# A minibinder at the surface of bacterial thioredoxin

The target was a bacterial thioredoxin, a member of a family of small redox proteins. Its site consisted mostly of loops and a short stretch of helix, and the binder was a helical protein of 91 residues.

Target sequence: MNHVQTIEAINEMKEQNDLSLLYISRTQCSVCHALLPQVEELLEEKYPSVAAVHVNADELPEIAGEYSIFTVPVMIVFAEGKEMFRKARFVPMEEFDQQLGKLKEAMEA

Starting binder: SSRELFESLVNRMYENLSPYPPEDARKAIKALADVLKDFRGNPYKDAYNALKKAAKRRGLDASEDLLHMLVHMYFIFKGKGLSDAFVRRFQ

Modelled complex:
């Protein structure tokens, strides 16, 4: 998953891709480090067409203001640049998979 | 509206503070108001240190997790132009 350090890079991803995912972490976040490989595996196995970027809130503090991020991890899914849903903190991968799959199917119809 | 956004963010703040003892949450909110009023720094680390100092002045030896949450709240309220509203409400 590409690590980006600017709001502009996030906006470029959202604008250039039908479906995209923003993953937000901090450096000292054990839940973030445990969750990230699960998200990467899901995307690689079932959603390879979803563009994804990773942002570290320690490196880009304004991410919290831009996307109203109270804690980490957060993942936000965009369709055609519009936020469709987000998951925060204790993210059930089965629920995330179900929501992403439903959205992808709706966009292919 | 700006008022609706502010109240929504305040509600989310209380939700995120709910795991903490109420007295600690109150002190943390006051420390956040202090920093939003007087501090103008932009780096994450500088905001973290300002919040740690402000919390300590209010009798709160905040955990690292709480301090990181307060930094996020600082950038949320500051970034939305709601610093003055927060200070007026919670000072």
């Amino acid at each position: 998953m590409n690590h980006v350090q600017t709001i502009e890079a996030i906006n470029e991803m959202k604008e250039q891709n039908d479906l995209s995912l923003l993953y937000i972490s901090r450096t000292q976040c054990s839940v973030c480090h445990a969750l990230l490989p699960q998200v990467e595996e899901l995307l690689e196995e079932k959603y390879p067409s979803v563009a994804a970027v990773h942002v570290n809130a320690d490196e880009l503090p304004e991410i919290a203001g831009e996307y109203s991020i109270f804690t980490v991890p957060v993942m936000i899914v965009f369709a055609e640049g519009k936020e469709m849903f987000r998951k925060a903190r204790f993210v059930p991968m089965e629920e995330f998979d179900q929501q992403l799959g439903k959205l992808k199917e709706a966009m292919e119809a | 509206s700006s008022r609706e956004l502010f109240e929504s963010l305040v509600n989310r703040m209380y939700e995120n503070l709910s795991p903490y003892p109420p007295e600690d949450a109150r002190k943390a909110i006051k420390a956040l108001a202090d920093v939003l009023k007087d501090f103008r720094g932009n780096p994450y680390k500088d905001a973290y240190n300002a919040l740690k100092k402000a919390a300590k002045r209010r009798g709160l030896d905040a955990s690292e997790d709480l301090l990181h949450m307060l930094v996020h709240m600082y950038f949320i309220f500051k970034g939305k132009g709601l610093s003055d509203a927060f200070v007026r409400r919670f000072q």

At the outset, target F70 lay among binder L9, R12 and N16 from helix 1 and H72, M73 and I76 from helix 4. Binder Y44 and F75 met target P61, while binder H68 and K80 hydrogen-bonded to target R26 and the backbone of target G65, respectively.

All structures and binding effects described here were computed rather than measured. Each mutant was made from and compared with the working design, the best binder up to that point.

## Helices 1 and 4 around target F70

The helix 1 replacement N16H was predicted to be harmful. Binder N16 had rested against target F70, whereas the histidine hydrogen-bonded to target S30, with the binder in a different pose. The new bond apparently did not make up for leaving the original arrangement.

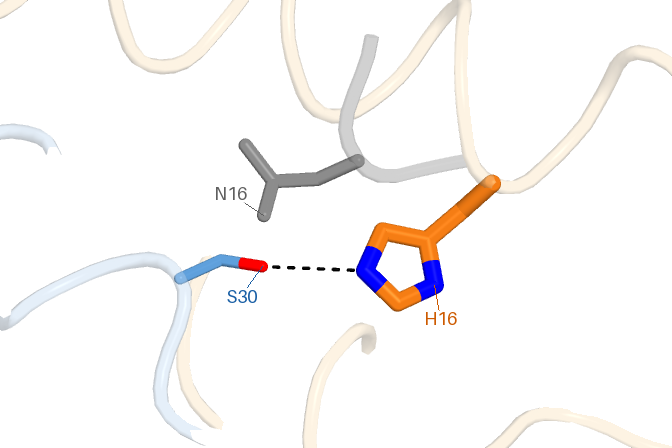
N16H near target S30, with the old binder laid onto the new pose, the old side chain gray, the new one orange and the target blue. In every panel, a dashed line is a polar contact in that particular model; the discussion ignores those that don't recur across predictions.

A mutant combining N16S, N42L and I76M was computed to be strongly unfavorable. Binder N16 had touched target F70, loop residue N42 had grazed target P61, and I76 had nestled among target A64, S68, I69 and F70. The mutant could not be placed reliably on the target, and no single replacement could be blamed.

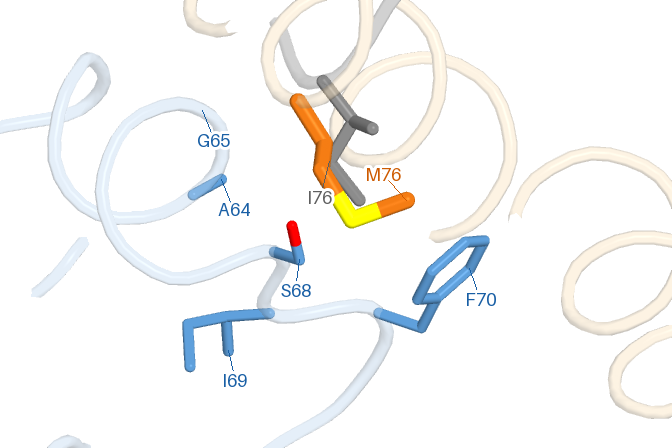
I76M laid onto the earlier pose, beside target A64, S68, I69 and F70.

On its own, I76R was predicted to be very harmful, leaving the starting binder as the working design. No dependable binding mode emerged. Isoleucine had supplied a compact nonpolar surface between target A64 and F70, where a long, charged arginine would probably be hard to fit or keep hydrated.

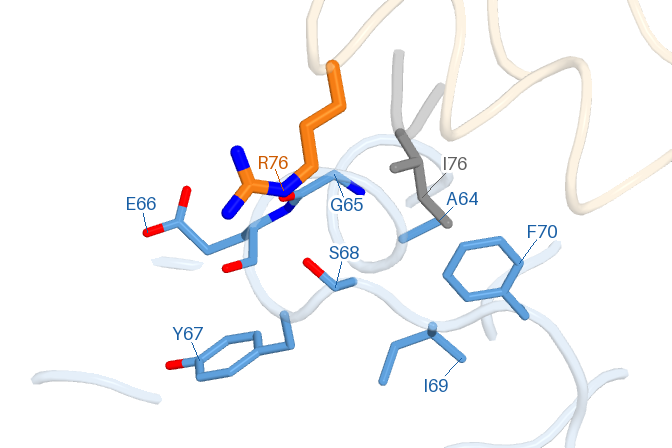
I76R overlaid on the earlier pose, along the target stretch from A64 to F70.

H72N, in helix 4, was predicted to be helpful and entered the working design. The histidine had contacted target A64, I69 and F70 and hydrogen-bonded to the I69 backbone. Asparagine stayed against A64 and F70 but bonded to the F70 backbone instead. A small, neutral amide may fit the edge of this target loop more comfortably than a ring.

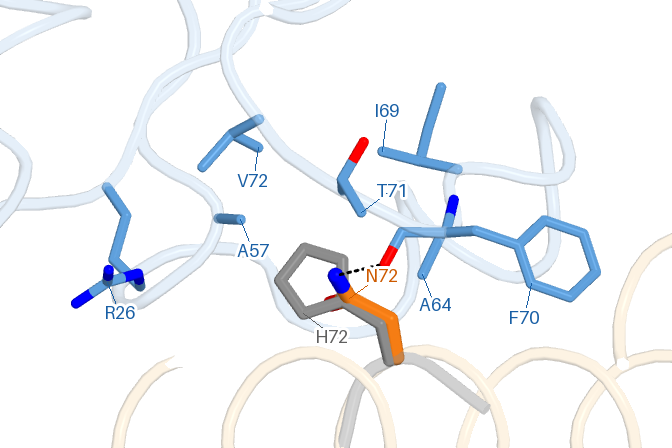
H72N among target residues including A64, I69, F70 and T71.

## The interface rim and positions beyond it

The helix 3 replacement R58Q was predicted to be harmless, but it offered no gain and was not kept. Neither side chain had a lasting contact with the target, consistent with this charge mattering little to the interface.

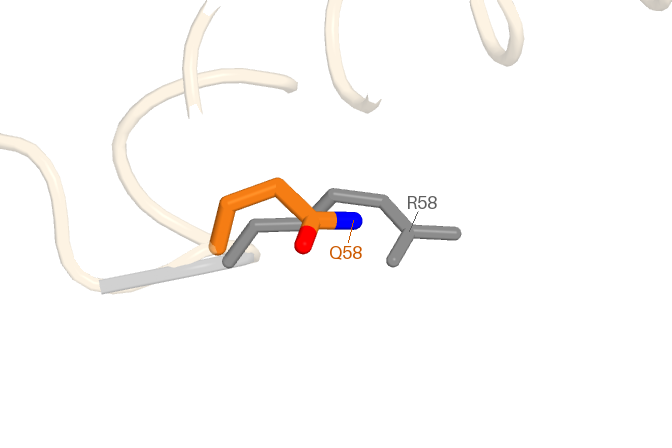
R58Q, with no target residue near enough to be drawn.

In helix 1, L9M was computed to be favorable and was carried forward. Leucine had leaned on target F70, while methionine only brushed target S68 and F70. Elsewhere, binder K80 gained a hydrogen bond to target S68. The flexible, unbranched methionine may have let neighboring residues settle better, so the benefit could have been indirect.

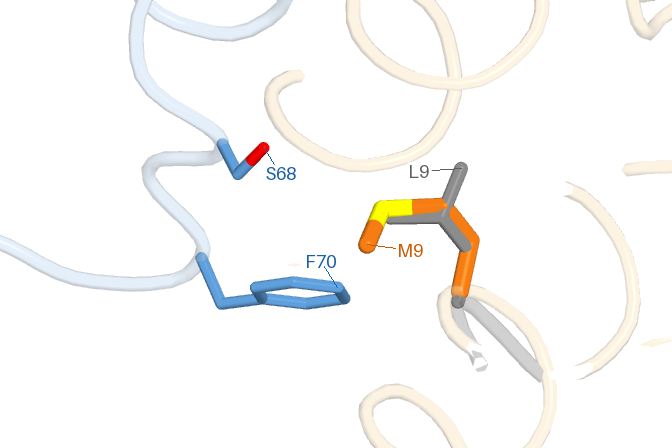
L9M beside target S68 and F70.

Together, M9L, R12K and N72H were predicted to be very harmful. Binder positions 9 and 72 returned to their original residues and contacts, and K80 lost its bond to target S68. Lysine at position 12 still touched target F70 but lacked arginine's hydrogen bond to the target S68 backbone, although a close approach to the like charge of target R86 also disappeared. Because the mutant undid both earlier gains, the effect of R12K itself remained unclear.

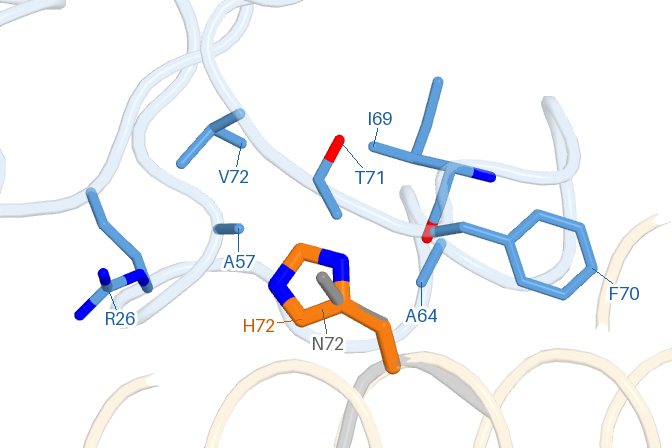
N72H with target A64, I69, F70 and their neighbors.

Near the binder's N terminus, S2A was computed to be unfavorable. Neither residue engaged the target steadily, so the contacts did not explain the result.

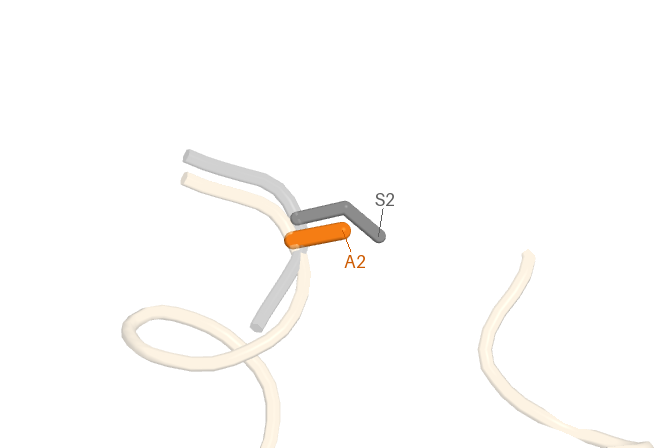
S2A, with no target residue within drawing range.

## Helix 4 and its surroundings

M73R was predicted to be severely harmful. Binder M73 had lain against target F70, and with arginine there the complex could not be modelled with confidence. Methionine is a good partner for an aromatic ring, and a charged group was probably poorly accommodated in this nonpolar cluster.

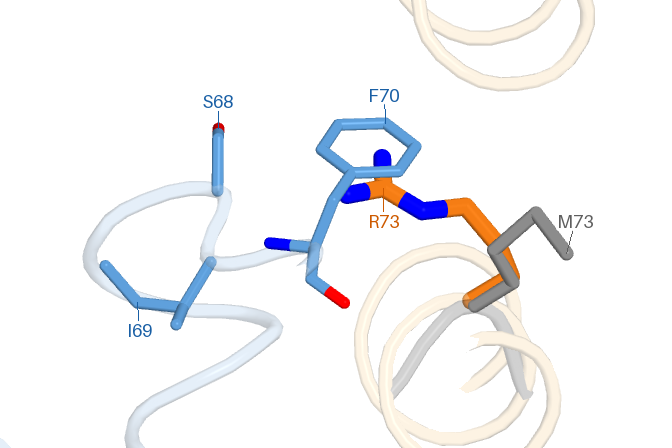
M73R laid onto the earlier pose, next to target S68, I69 and F70.

The combination of N16K, N72V and I76V was computed to be highly unfavorable. All the original residues had touched target F70, and the mutant had no reliable placement. Valine at binder position 72 could not offer a side-chain hydrogen bond, but the added charge at 16 and the shorter side chain at 76 were also possible causes.

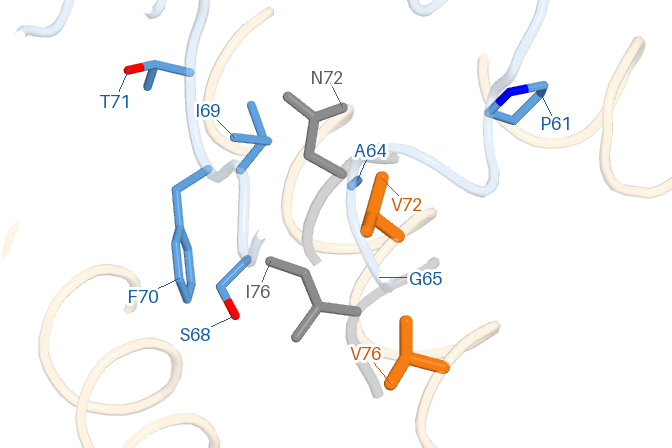
I76V and N72V overlaid on the earlier pose, near target A64, S68, I69 and F70.

R89E, in the binder's helix 5, was predicted to be harmful. This position made no persistent target contact before or after. Reversing its charge might have affected the binder's fold or longer-range electrostatics, but the contacts gave no answer.

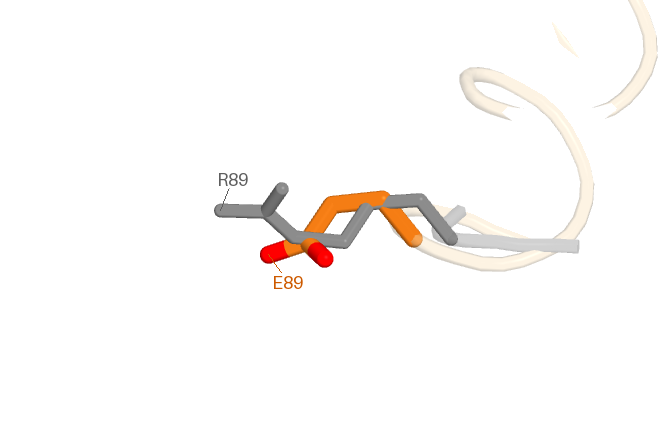
Binder R89E, with no target residue close enough to show.

A mutant carrying M13L, Y44R and D65Q was computed to be strongly unfavorable. Binder Y44, in helix 3, had covered target A57, D58 and P61. Binder M13 had only skimmed target F70, as had binder D65 with target R26 and R89. No trustworthy pose remained. Loss of the aromatic ring against proline was a plausible cause, though it was not tested alone.

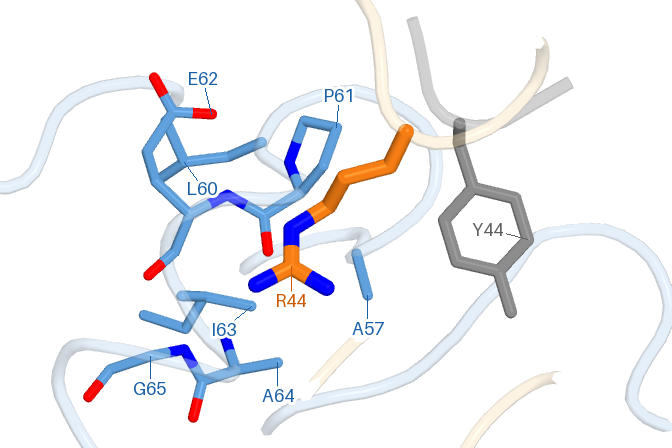
Y44R laid onto the earlier pose, facing target A57 and L60 through G65.

By itself, I76V was predicted to be very harmful. Valine touched target A64, S68 and F70 just as isoleucine had, so no lost partner accounted for the size of the effect. Valine is smaller by one methylene group and may have filled the space less snugly, suggesting that nonpolar character alone was not enough here.

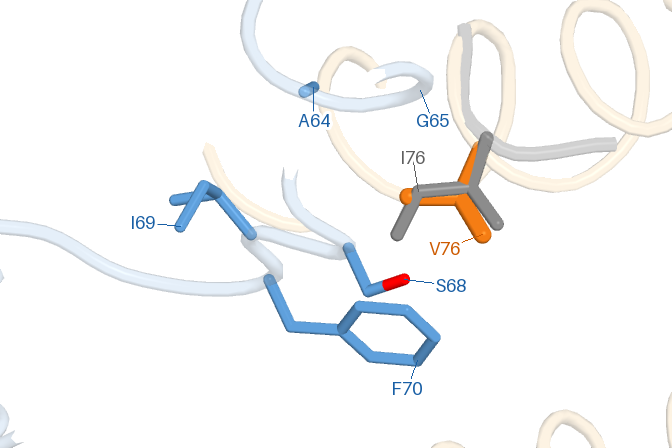
I76V against target A64, G65, S68, I69 and F70.

The helix 4 replacements H68Y, N72W and K80L were jointly computed to be highly unfavorable. The original side chains had all made hydrogen bonds: H68 to target R26, N72 to the target F70 backbone, and K80 to target S68 and the G65 backbone. The mutant found no convincing position on the target. Lost polar contacts and added bulk could both have contributed, and the working design still carried only L9M and H72N.

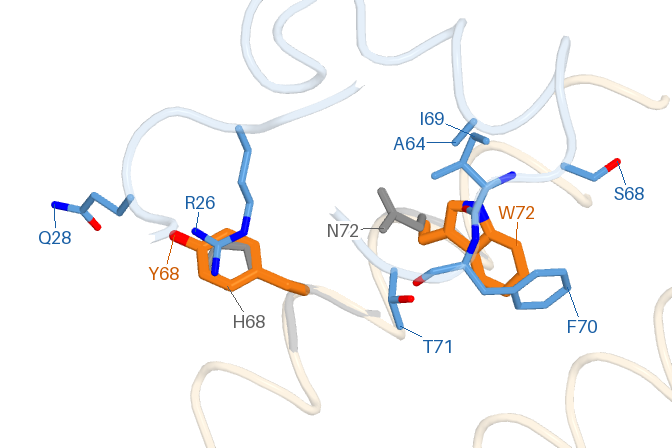
N72W and H68Y overlaid on the earlier pose, near target R26, Q28, A64 and F70.

## Helix 2 and the contacts with target F70 and P61

N16H, K27R and A31V together were predicted to be helpful, and all three joined the working design. Binder H16 lay against target F70 as asparagine had, while positions 27 and 31 in helix 2 had no stable target contact in either form. The contacts therefore did not explain the gain. N16H alone had been computed to be unfavorable in the starting binder, where the pose changed. Either the altered background suited histidine better, or the helix 2 replacements outweighed its cost.

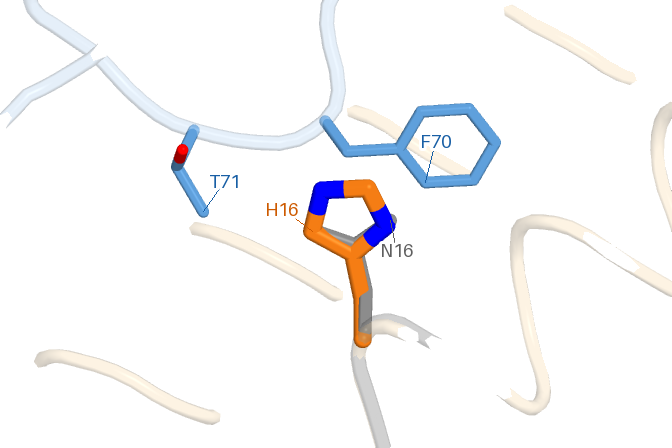
N16H beside target F70 and T71.

N72R was computed to be strongly unfavorable. Arginine kept the hydrogen bond to the target F70 backbone and touched target A64, I69 and F70, but it brought a positive charge close to target R26. Binder Y44 also lost a contact it had by then formed with R26, and binder M69 parted from target T71. Repulsion and extra length probably disturbed the surrounding fit despite the preserved bond.

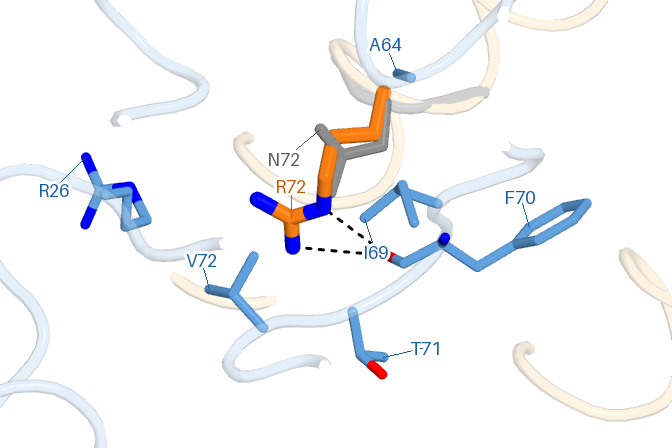
N72R among target R26, A64, I69, F70 and T71.

The mutant with M13L, Y44K and I76F was predicted to be very harmful and was set aside. Binder M13 had lightly touched target F70, Y44 had spanned target R26, A57, D58 and P61, and I76 had sat against target A64, S68 and F70. No reliable complex was obtained. Phenylalanine may have been too bulky and lysine a poor substitute for a flat ring, but their effects could not be separated.

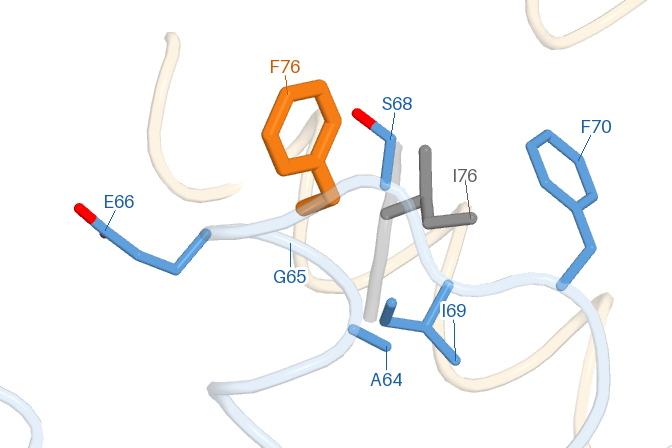
I76F laid onto the earlier pose, near target A64, G65, S68 and F70.

## The whole interface

The best design overall carried L9M, N16H, K27R, A31V and H72N. It was computed to be far more favorable than the starting binder, with a confidently predicted interface. In that model, binder M9 rested against target S68, and binder D65 formed a salt bridge with target R89.

Final binder: SSRELFESMVNRMYEHLSPYPPEDARRAIKVLADVLKDFRGNPYKDAYNALKKAAKRRGLDASEDLLHMLVNMYFIFKGKGLSDAFVRRFQ

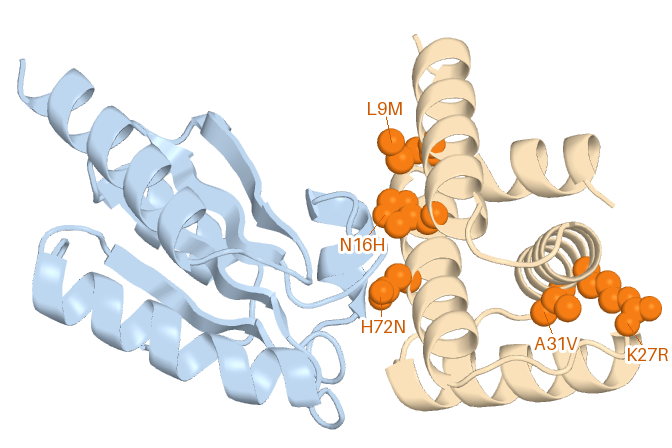
The final complex, with the target pale blue, the binder pale orange and side chains that differ from the start as orange spheres.

The predictions favored a binder that fitted closely around target F70, with isoleucine at binder position 76 and methionine at 73. Helix 1 completed this patch with a flexible methionine at 9, arginine at 12 and histidine at 16, although the histidine was favored only in combination. At binder position 72, the preference was for a small, neutral side chain able to hydrogen-bond to the target loop's backbone, with asparagine the best of those tried.

Around this center, the favored design kept aromatic Y44 and F75 against target P61, M69 against target T71, and polar R12, H68 and K80 as hydrogen-bonding partners. Support for these binder residues was less direct, since none was replaced alone. The predictions argued most clearly against arginine at 72, 73 or 76 and against shortening I76. They also cautioned against treating positions outside the interface as free to change, since binder S2A and R89E were both computed to be unfavorable.